# Editing a nanobody against a DUF2283 protein

The target is a bacterial DUF2283 domain-containing protein.

Target sequence: MATVTKPSTKTQQIIARVLDIGRQIAQLGNEDIWLSYDREADVLYVNFGNRQKATDTIALNEIGVLLRYQGKKLVGITVLEVSKRVKGEQG

Starting nanobody, numbered sequentially along its chain: QVQLQESGGGLVQAGGSLRLSCKASGIIFSDLRMTWYRQAPGKERELVALIADTGTIYTVDSVKGRFTISRDNVQNTVYLEMNNLKPEDTAVYYCNAYNHLLNESYWGQGTQVTVSS

This is the structural model for those sequences.
């Protein structure tokens, strides 16, 4: 039986975070979900289904989030200043 | 190719006003979310204000009531009207554009704003 090389402790921690992220993403709905993080702008884009042009955008100013709608359908969420958010803000 | 050109920066005394412009070319401007960022020496780049392709505005608290972002889709230009300027507003101001259909982001070269006390 070949010896399987175990990932490093840092890699194991990354895997645990990715698995948790995956579980939560799967709970967002029944559409494909596309995530893109723009490191230079520090913005996370969440798209539901295909990338679509919005007819309306609503800014949730207090939490720095933009909701993108096509008609009444939520087609995307934009999270601003992602890296500047403190642990525990989910509340 | 896509180009963003900022203008309108300069030296101004505290309490003064400036209007920044950013003209876009080589892309469909009406599809773009336009954002102003700024970066002071030795500090991280920070968001200032944005205006969505649909016209919705977001402005950070530190400049709310003093800065106003707007867009002119005929002139392919986004503006940042800056009033009651303070020395802490001194920075290079960058125009950023995002096209959500292409998942592409573009940056201008920046324009210096200096507010003397």
């Amino acid at each position: 039986m070949a010896t399987v090389t175990k990932p490093s402790t840092k890699t194991q921690q990354i895997i645990a975070r990715v698995l948790d992220i995956g579980r939560q993403i799967a709970q967002l709905g029944n559409e494909d979900i596309w995530l893109s993080y723009d490191r230079e702008a520090d913005v996370l884009y969440v798209n539901f289904g295909n990338r679509q042009k919005a007819t309306d955008t609503i800014a949730l100013n207090e939490i720095g989030v933009l909701l993108r709608y096509q008609g009444k359908k939520l087609v995307g969420i934009t999270v601003l200043e992602v890296s500047k958010r403190v642990k525990g803000e989910q509340g | 190719q896509v180009q963003l050109q900022e203008s309108g920066g300069g030296l101004v005394q505290a309490g003064g006003s400036l209007r920044l412009s950013c003209k876009a070319s080589g892309i469909i401007f009406s599809d773009l979310r336009m954002t102003w960022y700024r970066q002071a020496p030795g500090k991280e780049r920070e968001l200032v204000a944005l205006i969505a392709d649909t016209g919705t505005i977001y402005t950070v608290d530190s400049v709310k009531g003093r800065f106003t972002i707007s867009r002119d889709n005929v002139q392919n230009t986004v503006y940042l009207e800056m009033n009651n300027l303070k020395p802490e507003d001194t920075a290079v101001y960058y125009c950023n554009a995002y096209n959500h259909l292409l998942n592409e982001s573009y940056w201008g070269q920046g324009t210096q704003v200096t507010v003397s006390s």

None of these binders was made or tested; all structures and binding outcomes are predictions.

## CDR2 and the far end of CDR3

Round 1 makes the edit L50M in CDR2, and predicted binding is weaker. The binder's leucine rests against target L66 and L80, while methionine keeps only L66. Binder H100 also loses touch with target K53. A branched side chain may fit this hydrophobic patch better.

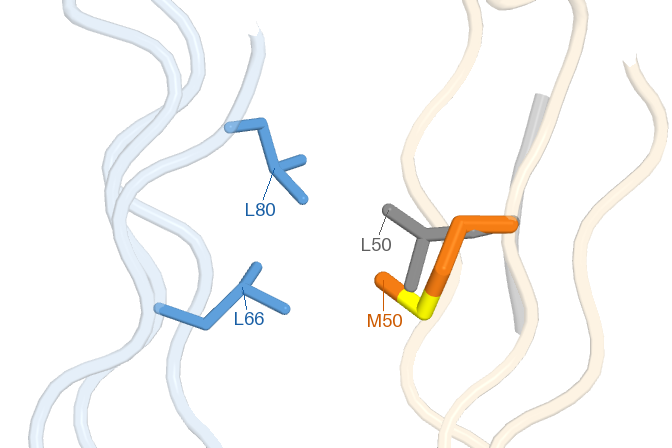
L50M beside target L66 and L80, with the old side chain in gray, the new one in orange and target residues in blue. In every panel, a dashed line is a polar contact in that particular model; the text goes by what most predictions agree on, which may be fewer bonds.

In round 2, N103I in CDR3 ranks lower than the starting design. Asparagine hydrogen-bonds to target S36 and lies against target R51. Isoleucine has no polar group for that bond, though the variant's placement is too uncertain to confirm this as the cause.

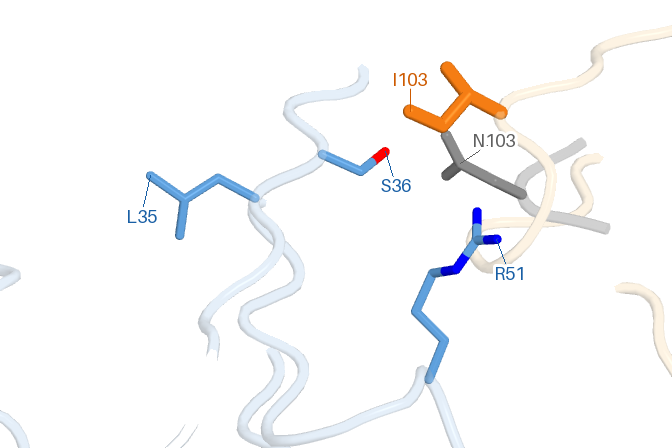
N103I with target L35, S36 and R51.

Round 3 tries Y58H in CDR2, which ranks far lower. The tyrosine covers target N61, G64 and L80. No reliable binding geometry emerges for histidine, so it is only an inference that its smaller ring covers too little.

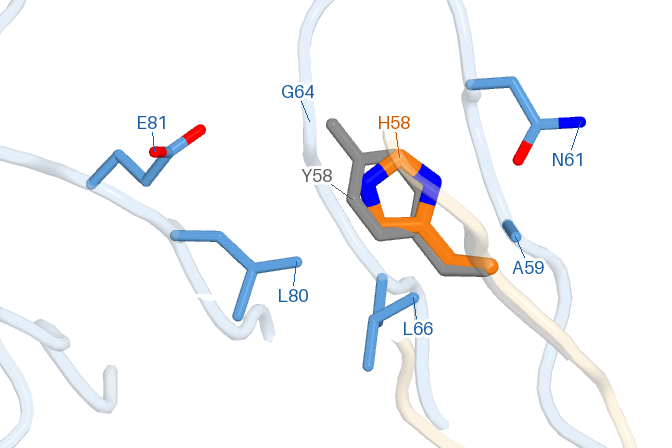
Y58H laid onto the earlier design's pose, near target N61, G64 and L80.

S105P, the CDR3 edit of round 4, is predicted to improve binding and becomes the current lead. Serine's hydrogen bond to target D38 gives way to a glancing contact. Binder H100 gains packing against target Y45 but loses its contact with target K53 and its hydrogen bond to target R68, and binder R33 stops packing against Y45. These contacts do not explain the gain; proline may favor a useful loop shape by restricting the backbone.

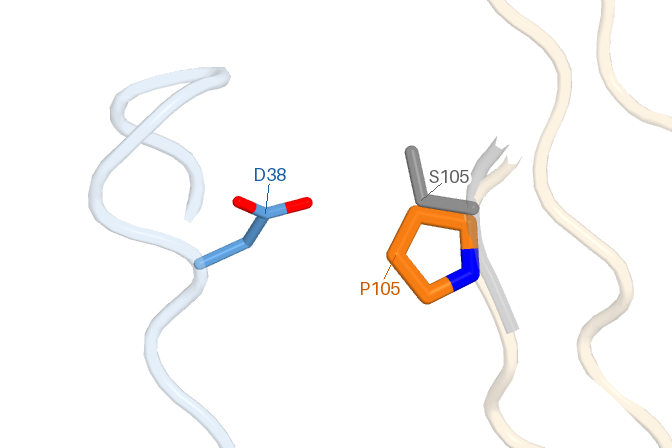
S105P next to target D38.

## Side chains along CDR2 and CDR3

Round 5 introduces I57Y in CDR2, and predicted binding is far weaker than for the current lead. Isoleucine only brushes target A59 and N61, and tyrosine brushes A59 alone. Binder framework residue L47 also loses contact with target E81. Such small changes leave the size of the drop unexplained.

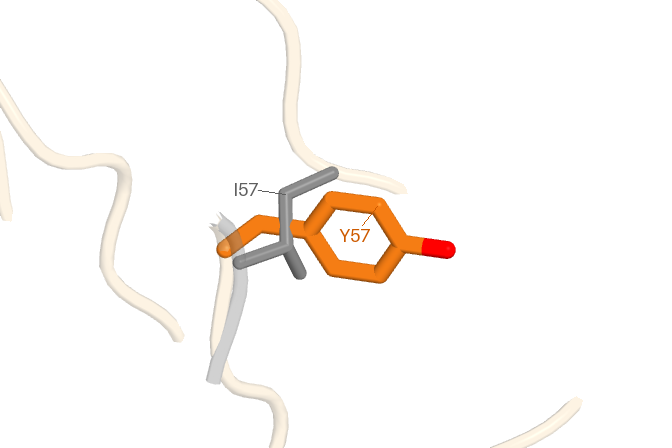
I57Y, with no target residue close enough to be drawn.

With L102I in round 6, predicted binding is essentially unchanged, and the edit is not kept. Neither side chain makes a lasting contact with the target from this CDR3 position, so moving the branch point probably matters little.

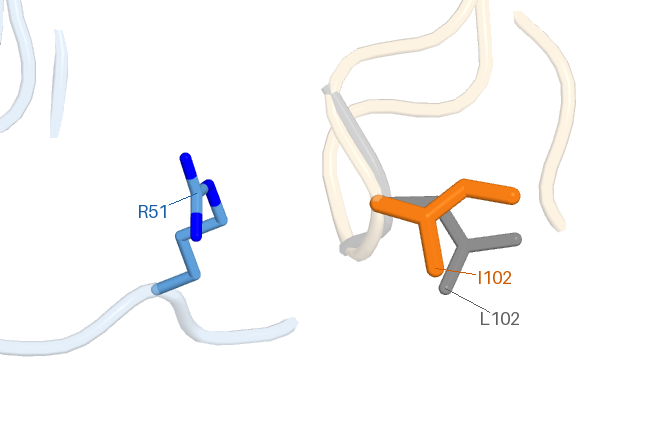
L102I with target R51.

Round 7's edit, Y98L in CDR3, is predicted to impair binding. Both residues pack against target Y45, so the contact itself survives. Its quality may differ, since leucine lacks the broad, flat face that one aromatic ring offers another.

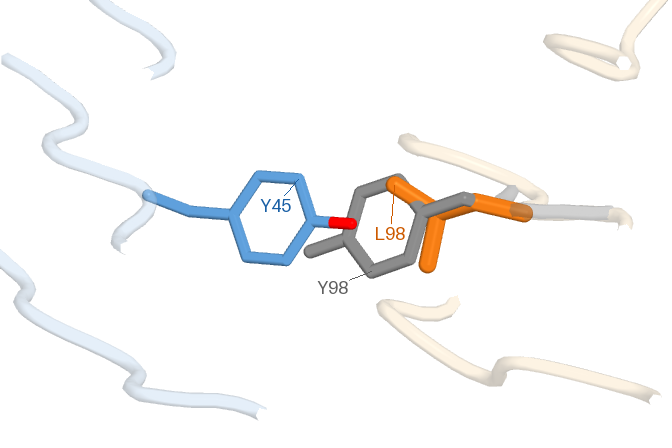
Y98L beside target Y45.

In round 8, L102A ranks about level with the current lead, which keeps its leucine. Alanine likewise has no stable partner on the target. Removing most of the side chain at no clear cost suggests that it contributes little to the interface.

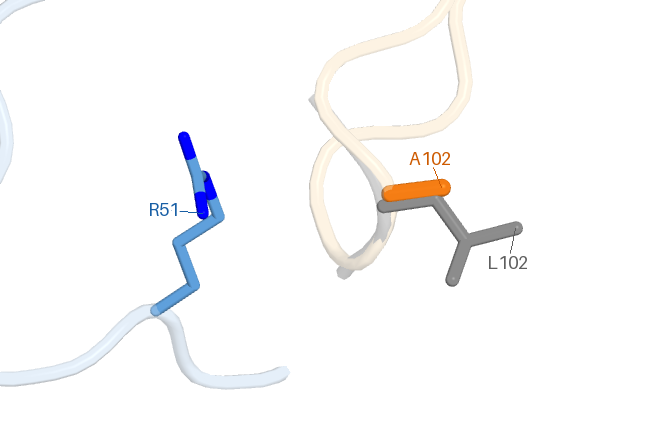
L102A with target R51.

Y98D ranks lower in round 9. Aspartate replaces packing against target Y45 with a hydrogen bond and puts a negative charge near target D38, where repulsion is likely. Elsewhere, binder R33 regains its packing against Y45, while binder T54 loses contact with target A54.

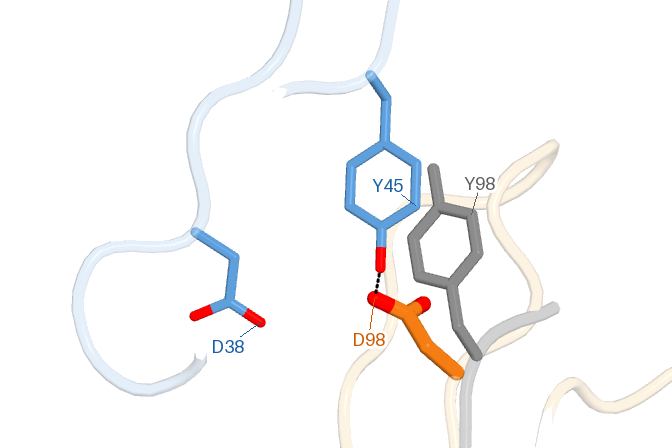
Y98D with target D38 and Y45.

Round 10 makes T56Y in CDR2, which is predicted to impair binding severely. The binder's threonine hydrogen-bonds to the backbone of target T57 and nestles against that residue and target A59. The variant cannot be placed with confidence, but a bulky ring plausibly prevents so close an approach.

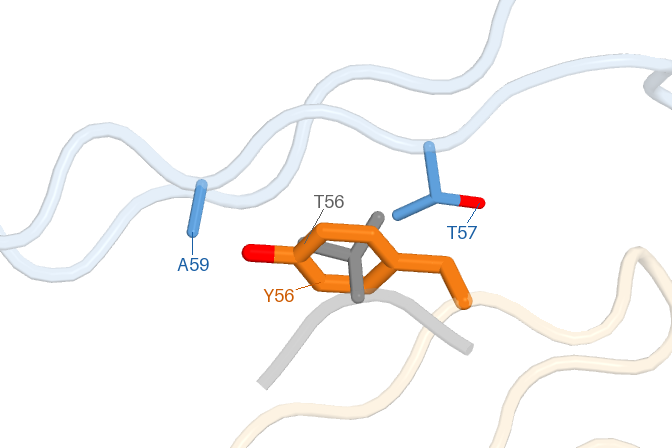
T56Y near target T57 and A59.

H100E in CDR3 leaves predicted binding about the same in round 11 and is not carried forward. Histidine lies against target Y45 and R68. Glutamate loses Y45, keeps R68 and forms a salt bridge with it, and adds a backbone hydrogen bond with target R51. Binder R33 again packs against Y45. The new polar bonds may only offset the lost ring contact and the cost of taking a charge out of water.

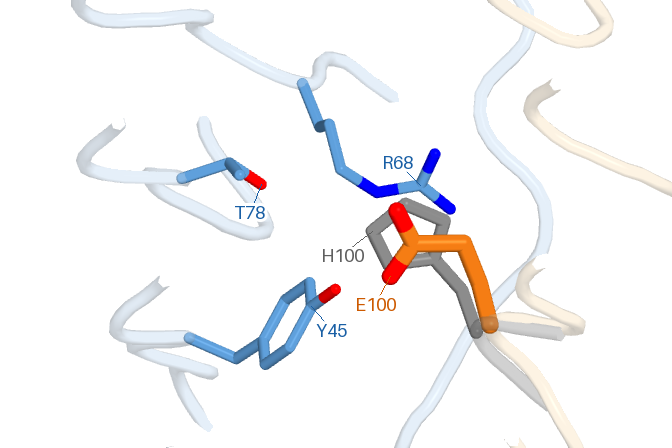
H100E among target Y45, R68 and T78.

Round 12 tries Y98S, and predicted binding is weaker. Serine hydrogen-bonds to target Y45 instead of packing against it. Binder H100 gains a backbone hydrogen bond with target N47, plus a hydrogen bond and packing with target T78, without making up the difference. Leucine, aspartate and serine all fall short at position 98, which points to the aromatic ring as the useful feature.

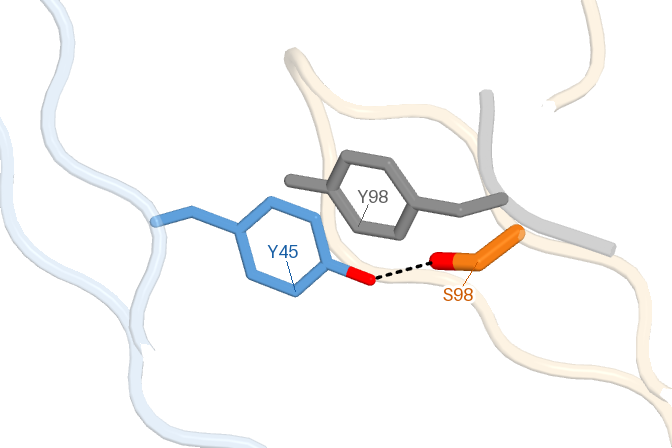
Y98S beside target Y45.

## Residues facing target K53 and R51

In round 13, D31R in CDR1 ranks far lower. Aspartate forms a salt bridge with target K53, whereas arginine finds no consistent partner. Binder R33 recovers its packing against target Y45, but this seems small beside the loss of a charge pair and possible repulsion from the lysine.

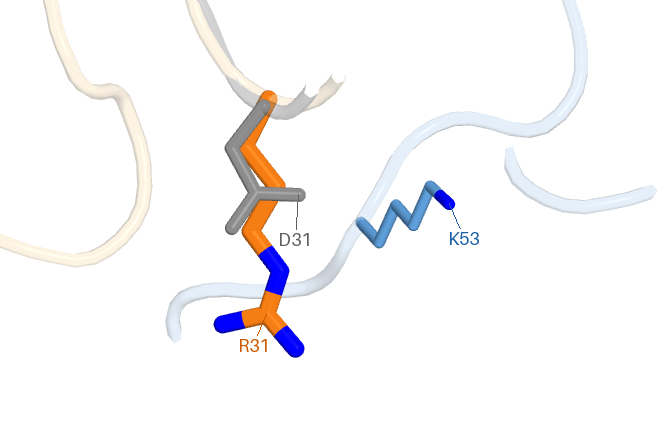
D31R with target K53.

Round 14 brings N103D in CDR3, and predicted binding is stronger. In the current lead, asparagine only grazes target S36 and R51. Aspartate, nearly the same shape, hydrogen-bonds to S36, lies against R51 and forms a salt bridge with it. Taken with the isoleucine result, this suggests a site suited to a short, polar and preferably acidic side chain. The current lead now carries N103D/S105P.

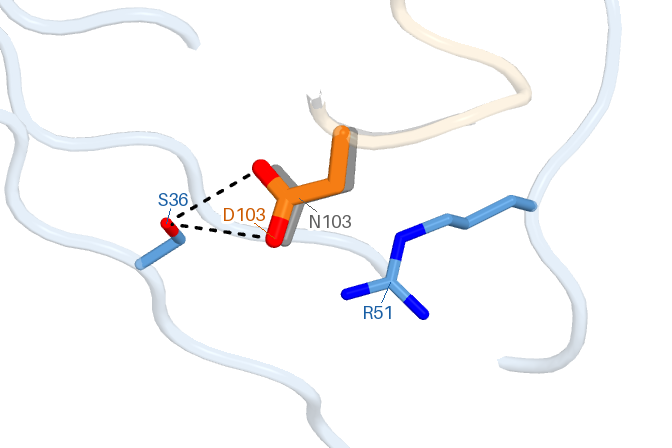
N103D with target S36 and R51.

## Rings and polar contacts across the three loops

Y58Q, in round 15, makes predicted binding far weaker. Tyrosine spreads across target N61, G64 and L80, while the glutamine variant has no dependable modelled position. As with histidine, a smaller, polar side chain probably cannot replace that surface.

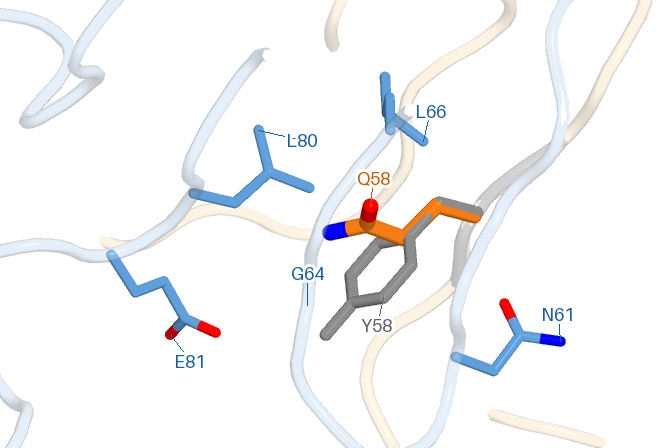
Y58Q laid onto the earlier design's pose, near target N61, G64 and L80.

Round 16 makes R33Q in CDR1, which ranks higher, so the current lead becomes R33Q/N103D/S105P. Arginine and glutamine both hydrogen-bond to target Y45, and the contacts therefore do not explain the gain. One possibility is that glutamine supplies the bond without the cost of partly burying a charge.

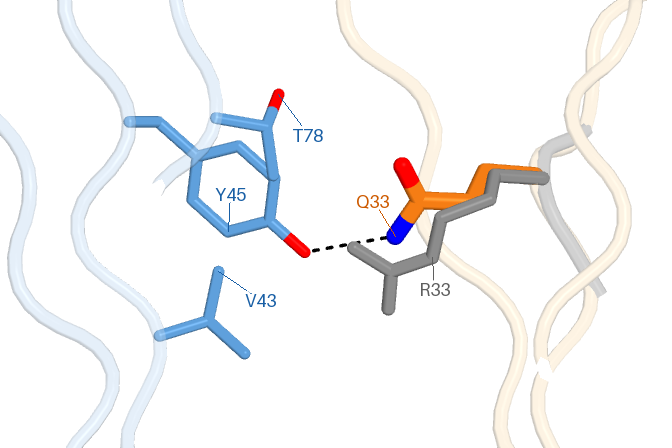
R33Q among target V43, Y45 and T78.

In round 17, T54Y in CDR2 is predicted to impair binding. The binder's threonine touches target A54, D56 and T57 and hydrogen-bonds to T57. Tyrosine instead contacts target A54 and T55 and bonds to the A54 backbone, while binder T56 picks up target I58. These new contacts apparently do not repay those lost at D56 and T57.

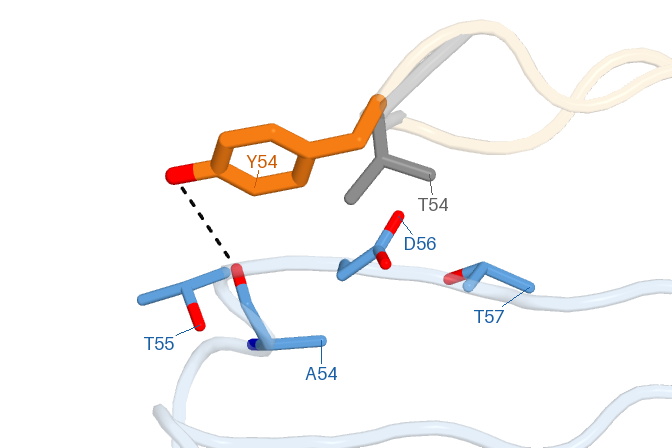
T54Y alongside target A54, T55, D56 and T57.

H100F makes no clear difference to the ranking in round 18, so histidine stays. Phenylalanine lies against the same target residues, Y45 and R68, and a salt bridge appears between binder D53 and target R68. Histidine's ring nitrogens seem dispensable here.

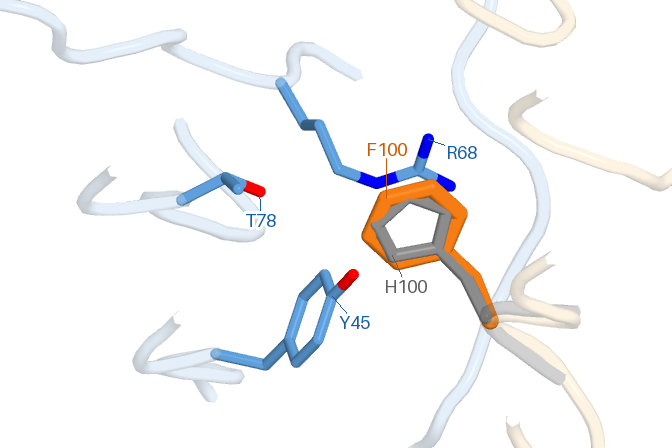
H100F among target Y45, R68 and T78.

Round 19 tries Y58W, which ranks about the same as the current lead and is not adopted. Tryptophan preserves the packing against target N61, G64 and L80 and adds a hydrogen bond to the N61 backbone. Binder D53 again pairs with target R68. Set against histidine and glutamine, this suggests that a large aromatic surface matters more than a particular polar group.

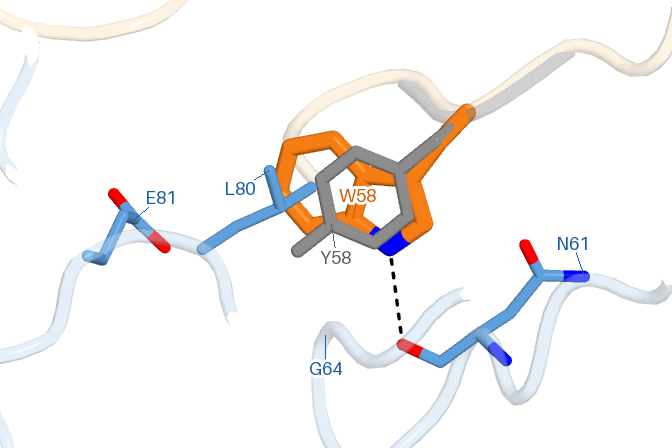
Y58W with target N61, G64, L80 and E81.

## The whole interface

The best design is R33Q/N103D/S105P. It ranks far higher than the starting nanobody, and its interface is predicted with confidence.

Final sequence: QVQLQESGGGLVQAGGSLRLSCKASGIIFSDLQMTWYRQAPGKERELVALIADTGTIYTVDSVKGRFTISRDNVQNTVYLEMNNLKPEDTAVYYCNAYNHLLDEPYWGQGTQVTVSS

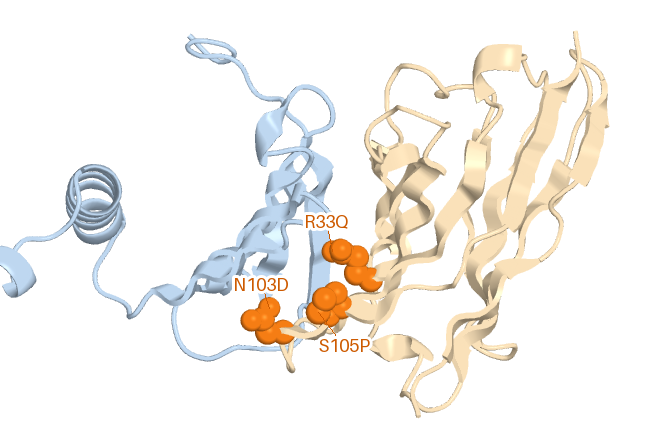
The final complex, with the target in pale blue, the binder in pale orange and the side chains changed by R33Q/N103D/S105P as orange spheres.

In CDR2, the predictions favor a close fit. Binder position 58 needs a large aromatic residue, tyrosine or tryptophan, over target N61, G64 and L80. Leucine suits binder position 50 better than methionine against target L66 and L80. Threonines at binder positions 54 and 56 hydrogen-bond to target T57, and tyrosine is best avoided at both, as it is at binder position 57.

Opposite target K53 and R51, the predictions favor aspartates at binder positions 31 and 103, and disfavor arginine at the first and isoleucine at the second. Around target Y45, they prefer tyrosine at binder position 98 to smaller, nonaromatic residues, and neutral glutamine to arginine at 33. Proline is favored over serine at binder position 105, even at the price of a hydrogen bond.

Binder positions 100 and 102 tolerate the replacements tried. Binder Y37, L47, A52, L101 and W107 also touch the target in the model, but they were never edited, so their preferences remain unknown.